# Changing the interface of a minibinder against glutamate racemase

The target was glutamate racemase from Spirochaetia.

Target sequence: MNDTNAKETPESGLKPEPDDALKNRPIGVFDSGMGGLTVLHELIQSLPDERFIYLGDTARVPYGSRSPETIRRYSMEVASYLVKQQIKYLVIACNTSTAHAEALLKEKMPVPVLGVIRPGVEALLAAASEAGATVGVLGTRSTVKSGAYERLIKERRDDLNVVSQACPLFVPLVEEGWTDNTVTEEVIRQYMDGLVSKGMSAAVLGCTHYPLLKKAFARVYPQLKLVDSSVEVARTVATELDRLQLRRAPQANGRSKVRILLTDVTEHVAFLEKLFLGIELGIEEVPIDELKS

Starting binder sequence: SYERFIRALRPEAMRVFRNRGMSRRELDLLQEVLEELLDRIDEEARSSSSSSSESRRLRRKARSLLRLVIARKRRV

Modelled complex:
Amino acid sequence: MNDTNAKETPESGLKPEPDDALKNRPIGVFDSGMGGLTVLHELIQSLPDERFIYLGDTARVPYGSRSPETIRRYSMEVASYLVKQQIKYLVIACNTSTAHAEALLKEKMPVPVLGVIRPGVEALLAAASEAGATVGVLGTRSTVKSGAYERLIKERRDDLNVVSQACPLFVPLVEEGWTDNTVTEEVIRQYMDGLVSKGMSAAVLGCTHYPLLKKAFARVYPQLKLVDSSVEVARTVATELDRLQLRRAPQANGRSKVRILLTDVTEHVAFLEKLFLGIELGIEEVPIDELKS
Amino acid sequence: SYERFIRALRPEAMRVFRNRGMSRRELDLLQEVLEELLDRIDEEARSSSSSSSESRRLRRKARSLLRLVIARKRRV
């Protein structure tokens, strides 16, 4: 058998295989604001050899008060920008964007897409083992109105009683650092007392900000099981990268590269970065015009 | 109870009254909290066949603080 086609042999020996170059691409993480840094934190801890680009659309927050069509448009713009940055996987850290845009992004994006709602439901179902239990969905008005959590919970466990509560004060309380004061405890009581009295035993924190309230929740309702999506998102991404053969090789002396991009950088941003991430990695600004191009 | 909620607001009320350490963002937050409290007091009064003097007193306290917060925001 005579093989004189040098193109096949030199090509494999002269440049990285497409799969190897793809494995080195960063994971994109999209949020409407800064709260998605709670998801990024878990991803960094679980995947220390990966690269990350986080994009927070802080110029256009809050998403929770926007129409579904506007949320989809903004989400497409942010996701498209991240694809231009050569990401290999997209995580939608924003609950509101997941609720309204996940299906569109899965259809349109050339990379795998994972939103936070399904992982959050998995965490809730694990905490709600008893038949006929009452479980809570806490979220923004837009997320609750979407019904996205409730539909998925009922699809998986039709026996569960699902109660949903919009908690519009939680984001501003967290963003002012009011996570450990008596006003916040009273706001928690106002949203939760009726649900707890109806027998709610577990709840999903359906917003990236809400995990910072866990200590205050524990003081008011020590028996209430609270779950969020961040740990389950990180586990799912790790599993998916293995299945897709996209895991970046372990790095000797290597450091994860994490870029945090915001569409509006204000003085309050440094406070929020430290609040959500626990460290300061530095913030880069991306003008809105670059998202639209 | 709403008495406990209003008591929890006292340190923040004193910050507003004394014009100390309240940013525009914190005043916006406090306004939202007070509006939620008032809505809940009003809703409870409608769903009950009686309105107590205690409920009316707590409502007046919350309204007075809300007016102070709004006035303070216009000067920040």
């Amino acid at each position: 058998m005579n093989d004189t086609n040098a193109k096949e042999t030199p090509e494999s020996g002269l440049k990285p295989e497409p799969d190897d170059a793809l494995k080195n691409r960063p994971i994109g993480v999209f949020d409407s604001g800064m709260g998605g840094l709670t998801v990024l934190h878990e991803l960094i801890q679980s995947l220390p050899d990966e690269r990350f680009i986080y994009l927070g659309d802080t110029a256009r927050v809050p998403y929770g008060s926007r129409s579904p069509e506007t949320i989809r448009r903004y989400s497409m713009e942010v996701a498209s920008y991240l694809v231009k940055q050569q990401i290999k996987y997209l995580v939608i850290a924003c609950n509101t964007s997941t609720a309204h845009a996940e299906a569109l992004l899965k259809e349109k994006m050339p990379v795998p897409v994972l939103g936070v709602i399904r992982p959050g439901v998995e965490a809730l179902l694990a905490a709600a083992s008893e038949a006929g239990a009452t479980v809570g969905v806490l979220g923004t008005r837009s997320t609750v109105k979407s019904g996205a959590y409730e539909r998925l919970i009922k699809e998986r466990r039709d026996d569960l009683n699902v109660v949903s509560q919009a908690c519009p004060l939680f984001v501003p309380l967290v963003e002012e650092g009011w996570t450990d004061n008596t006003v916040t405890e009273e706001v928690i009581r106002q949203y939760m007392d009726g649900l707890v009295s109806k027998g709610m035993s577990a709840a999903v924190l359906g917003c990236t900000h809400y995990p910072l309230l866990k200590k205050a929740f524990a003081r008011v309702y020590p028996q209430l099981k609270l779950v969020d999506s961040s740990v389950e998102v990180a586990r799912t991404v790790a599993t998916e990268l293995d299945r897709l053969q996209l895991r970046r090789a372990p790095q000797a002396n290597g450091r994860s590269k994490v870029r945090i991009l915001l569409t509006d950088v204000t003085e309050h941003v440094a406070f929020l970065e430290k609040l959500f991430l626990g460290i300061e990695l530095g913030i880069e600004e991306v003008p809105i015009d670059e998202l639209k191009s | 109870s709403y008495e406990r909620f209003i008591r929890a607001l006292r340190p923040e009320a004193m910050r507003v009254f004394r014009n100390r350490g309240m940013s525009r963002r914190e005043l916006d937050l406090l306004q939202e909290v007070l509006e939620e409290l008032l809505d809940r007091i009003d809703e409870e009064a409608r769903s009950s066949s009686s309105s107590s003097s205690e409920s009316r007193r707590l409502r007046r306290k919350a309204r007075s603080l809300l007016r102070l917060v709004i006035a303070r925001k216009r000067r920040v």

All structures and binding outcomes here were predicted by computation, and none was measured.

## Mutant 1. Phe5 to Lys and Glu26 to Ile

The starting binder served as the first template. Its Phe5, in helix 1, lay against target Glu186, Val187 and Gln190. Its Glu26, in helix 2, hydrogen-bonded to target Trp178 and sat beside the like charge of target Glu176.

In the prediction, changing Phe5 to Lys and Glu26 to Ile seemed to hurt binding severely, and the template was kept. No reliable bound structure emerged. A charged lysine may have suited the packing site at position 5 poorly, but the two effects could not be separated.

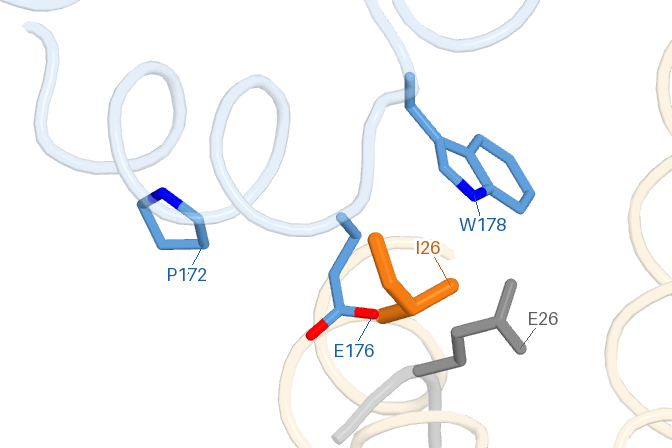
Binder Glu26 to Ile, with the old side chain in gray, the new one in orange, and target Pro172, Glu176 and Trp178 in blue. In every panel, a dashed line is a polar contact in that particular model; the discussion ignores those that don't recur across predictions.

## Mutant 2. Glu12 to Leu and Leu29 to Phe

Binder Glu12, in helix 1, rested on target Trp178. Binder Leu29, in helix 2, nestled among target Pro172, Leu173, Glu176 and Trp178.

Much weaker binding was computed for this pair of changes, and neither was retained. The mutant could not be placed on the target with confidence. One possible reason was that a rigid phenyl ring overfilled a site that accommodated leucine.

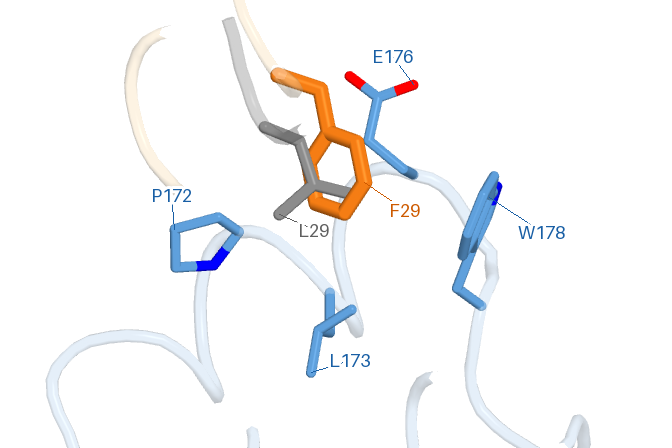
Binder Leu29 to Phe, with target Pro172, Leu173, Glu176 and Trp178.

## Mutant 3. Ala8 to Gly and Arg40 to Leu

In the binder, Ala8 of helix 1 touched target Thr182, while Arg40 of helix 2 lay along target Gln190 and hydrogen-bonded to its backbone.

If tested, this mutant was expected to fall far behind the template, which stayed in place. Its binding geometry was uncertain. Glycine removes a methyl group and tends to destabilize helices, and a leucine side chain cannot form hydrogen bonds, so either change could have contributed.

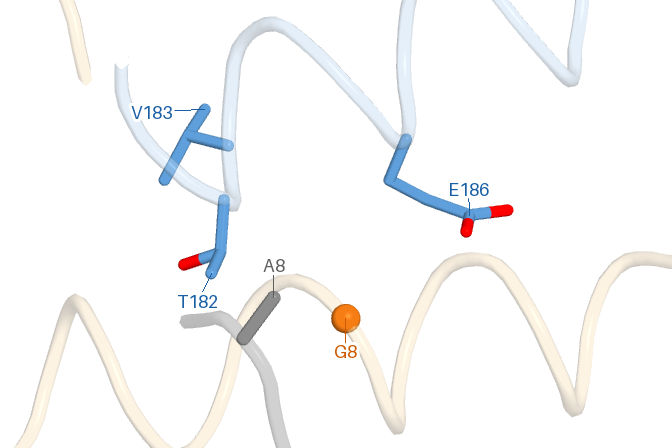
Binder Ala8 to Gly, with target Thr182, Val183 and Glu186.

## Mutant 4. Glu32 to Leu

Glu32, in binder helix 2, only grazed target Leu169 and Pro172.

The change to leucine was predicted to make the binder bind better, and this mutant became the template. Leu32 packed against target Pro172, and binder Ala8 gained contact with target Val183. A hydrocarbon side chain probably suited the nonpolar patch around the proline better than a carboxylate, which is costly to withdraw from water.

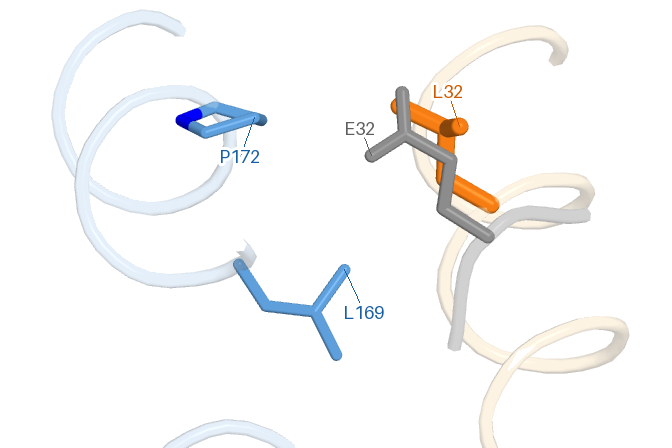
Binder Glu32 to Leu, with target Leu169 and Pro172.

## Mutant 5. Ser1 to Gln, Tyr2 to Asp, Arg25 to Glu and Glu36 to Asp

The binder's terminal Ser1 brushed target Glu186 and Gln190, and its Tyr2, in helix 1, leaned on that glutamine. In binder helix 2, Arg25 formed salt bridges with target Glu175 and Glu176 and a hydrogen bond to target His268, while Glu36 touched target Leu169.

With these changes, the modelled complex was far less stable, and the template stood. No dependable arrangement was found. Reversing the charge at position 25 plausibly turned attraction into repulsion, although the other changes may have shared the blame.

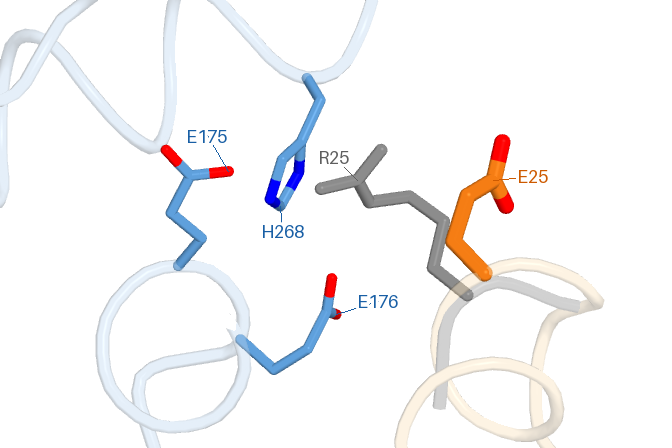
Binder Arg25 to Glu, overlaid on the template's pose, with target Glu175, Glu176 and His268.

## Mutant 6. Leu32 to Lys

The template's Leu32, in helix 2, sat against target Pro172.

Lysine here appeared to damage predicted binding badly, so leucine was retained. The new contacts could not be established. Since leucine had now outperformed both an acidic and a basic residue, the site seemed to prefer a nonpolar group to either charge.

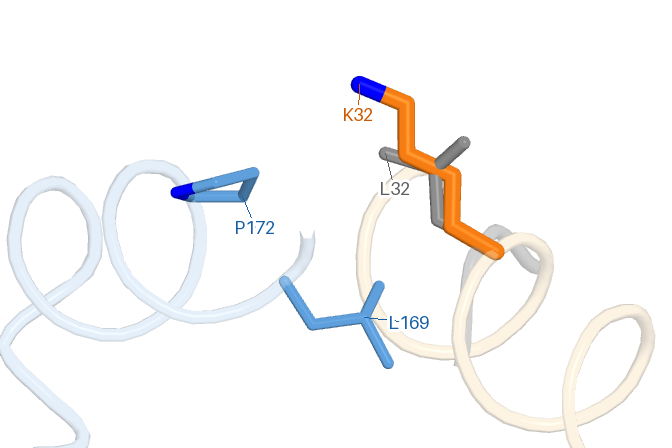
Binder Leu32 to Lys, with target Leu169 and Pro172.

## Mutant 7. Leu29 to Tyr and Leu32 to Phe

These binder leucines, about a turn apart in helix 2, both touched target Pro172. Leu29 also reached target Leu173, Glu176 and Trp178.

The computation gave much weaker binding, and both leucines stayed. It offered no convincing complex to inspect. Aromatic rings may have been too bulky around the proline, which would mean that shape mattered here as well as hydrophobicity.

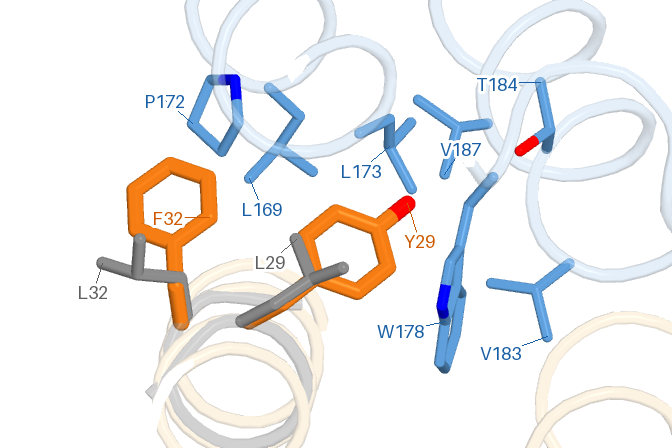
Binder Leu29 to Tyr and Leu32 to Phe, overlaid on the template's pose, with target residues including Leu169, Pro172, Leu173 and Trp178.

## Mutant 8. Leu9 to Val

Leu9, in binder helix 1, made a nonpolar contact with target Val183.

In a test, the valine mutant would be expected to finish about level with the template, and it was not adopted. Val9 still reached target Val183, which probably explained why the shorter side chain was tolerated.

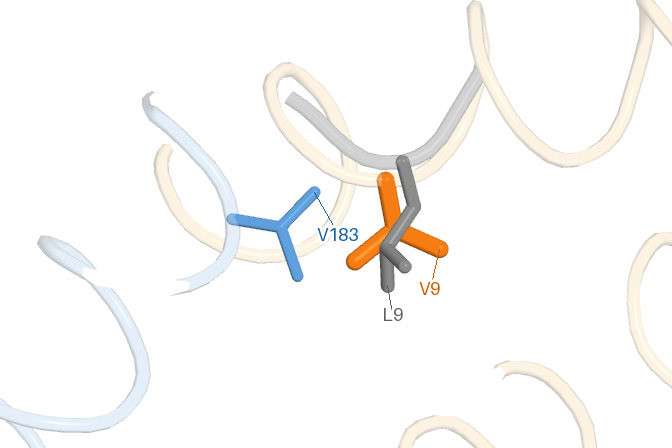
Binder Leu9 to Val, with target Val183.

## Mutant 9. Ala8 to Trp

Ala8, in binder helix 1, lay against target Thr182 and Val183.

Tryptophan was predicted to make binding far worse, and alanine remained. The mutant had no well-defined position on the target. Where a mere methyl group reaches the opposing helix, there was probably too little room for an indole ring.

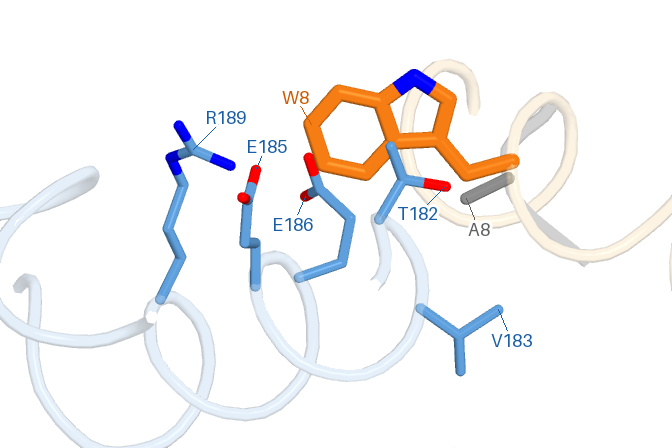
Binder Ala8 to Trp, overlaid on the template's pose, with target Thr182, Val183, Glu185, Glu186 and Arg189.

## Mutant 10. Arg4 to Lys and Phe5 to Val

Arg4, in binder helix 1, formed a salt bridge with target Glu186, close to the like charge of target Arg189. Neighboring binder Phe5 covered target Glu186, Val187 and Gln190.

With both changes, the complex was predicted to be about as stable as before, and the template was unchanged. Lys4 touched target Glu186 without the salt bridge, Val5 lost target Val187 but kept the other contacts, and binder Glu12 gained target Val183. Neither the salt bridge nor the aromatic ring appeared essential.

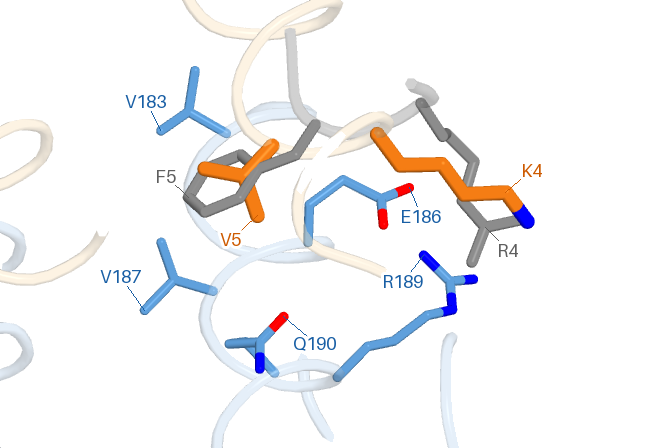
Binder Arg4 to Lys and Phe5 to Val, with target Val183, Glu186, Val187, Arg189 and Gln190.

## Mutant 11. Arg4 to Gln and Glu36 to Ile

Binder Arg4 paired with target Glu186 from helix 1, and binder Glu36 rested on target Leu169 from helix 2.

Together, the changes seemed very harmful to computed binding and were discarded. No trustworthy contacts could be assigned. Losing the positive charge that both arginine and lysine supplied may have mattered, as may placing a β-branched, nonpolar residue at position 36.

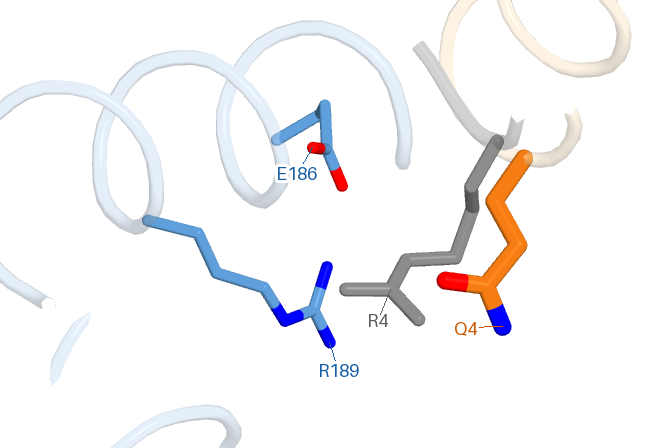
Binder Arg4 to Gln, with target Glu186 and Arg189.

## Mutant 12. Glu12 to Asp, Ser23 to Asn, Leu29 to Phe and Val33 to Ile

Binder Glu12, in helix 1, touched target Trp178, and binder Ser23, in a loop, skimmed target Glu176. In binder helix 2, Leu29 occupied the site between target Pro172 and Trp178, and Val33 met target Leu169.

Far weaker binding was computed, leaving the template as it was. The binding mode was unresolved. Every mutant with an aromatic residue at position 29 had fared poorly, consistent with crowding, although none carried that change alone.

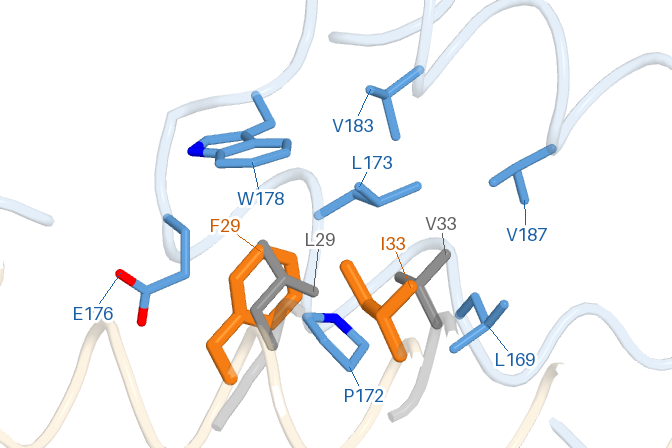
Binder Leu29 to Phe and Val33 to Ile, with target residues including Leu169, Pro172, Leu173 and Trp178.

## Mutant 13. Tyr2 to Phe and Phe5 to Leu

Tyr2 and Phe5, in binder helix 1, both contacted target Gln190, and Phe5 extended to target Glu186 and Val187.

If tested, this mutant was expected to come out ahead of the template, and it became the new one. Phe2 stayed on target Gln190, Leu5 touched target Glu186 and Gln190, and binder Ser1 gained a backbone hydrogen bond with that glutamine. The smaller side chains may have let the start of the helix settle more favorably, but neither could be credited alone.

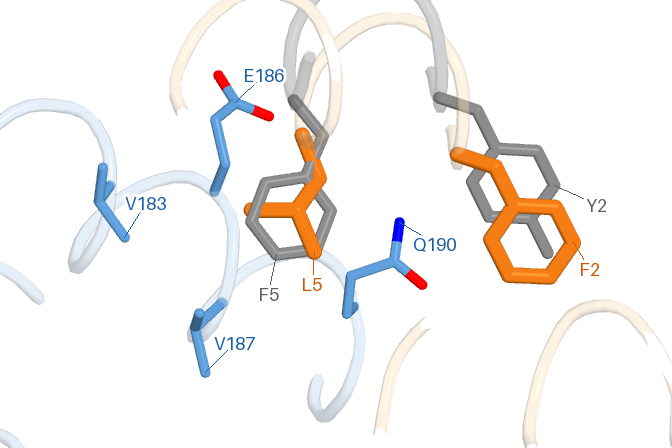
Binder Tyr2 to Phe and Phe5 to Leu, with target Val183, Glu186, Val187 and Gln190.

## Mutant 14. Glu12 to Gln

Glu12, in binder helix 1, still lay on target Trp178.

Glutamine was predicted to make little difference to binding and was not carried forward. Gln12 kept the same contact, suggesting that the negative charge contributed little.

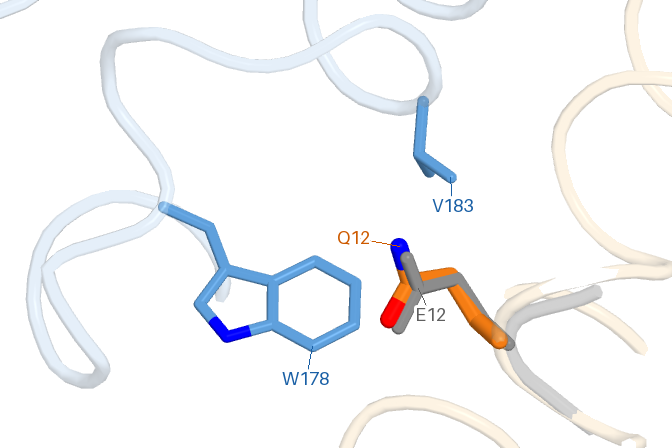
Binder Glu12 to Gln, with target Trp178 and Val183.

## Mutant 15. Glu12 to Ala, Glu26 to Ala, Arg40 to Trp and Ser53 to Pro

Binder Glu12, in helix 1, touched target Trp178. In binder helix 2, Glu26 by now only brushed target Glu176 and Trp178, and Arg40 hydrogen-bonded to target Gln190. Ser53, in binder helix 3, had no persistent contact with the target.

Once the binder acquired these changes, the modelled complex was more stable, and all four were kept. Trp40 spread across target Leu169, Gln190 and Tyr191. Ala12 still touched target Trp178, now joined by binder Val16. Ala26 grazed target Glu176, and Pro53 made no lasting contact. Binder Leu5 and Arg25 lost their packing against target Gln190 and Glu176, respectively.

The broad indole contact and the removal of a negative charge near target Glu176 were plausible benefits, although no change was isolated.

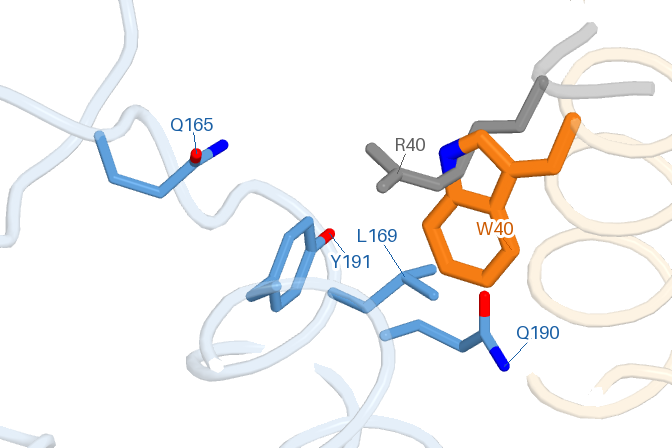
Binder Arg40 to Trp, with target Gln165, Leu169, Gln190 and Tyr191.

## The resulting design and what the predictions favored

Mutant 15 was the best design overall, with far better predicted binding than the start. It combined the changes of mutants 4, 13 and 15.

Final binder sequence: SFERLIRALRPAAMRVFRNRGMSRRALDLLQLVLEELLDWIDEEARSSSSSSPESRRLRRKARSLLRLVIARKRRV

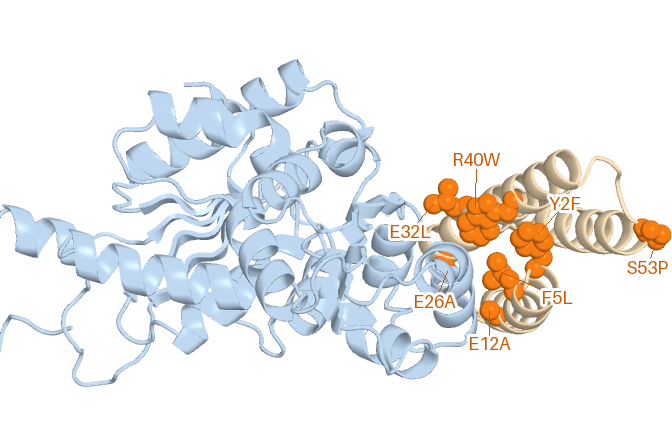
The final complex, with the target in pale blue, the binder in pale orange and the side chains that differ from the start as orange spheres.

On binder helix 2, the predictions favored nonpolar side chains of moderate size against target Leu169, Pro172, Leu173 and Trp178. Binder Leu29, Leu30, Leu32 and Val33 filled this role, with the clearest evidence for Leu32. A large ring at position 40 and alanine at 26 were favored as part of a combination. Complementary charges flanked the patch, with binder Arg25 pairing with target Glu176 and binder Glu36 with target Arg141.

On binder helix 1, they favored a small alanine at position 8, facing target Thr182 and Val183, and Phe2 together with Leu5, facing target Gln190 and Glu186. Position 9 accepted leucine or valine, position 12 needed no charge, and position 4 accepted arginine or, alongside Val5, lysine.

The clearest things to avoid were charge at binder position 32 and bulk at position 8. Mutants with several changes also cautioned, less directly, against aromatic rings at 29, an acid at 25, lysine at 5 and glycine at 8.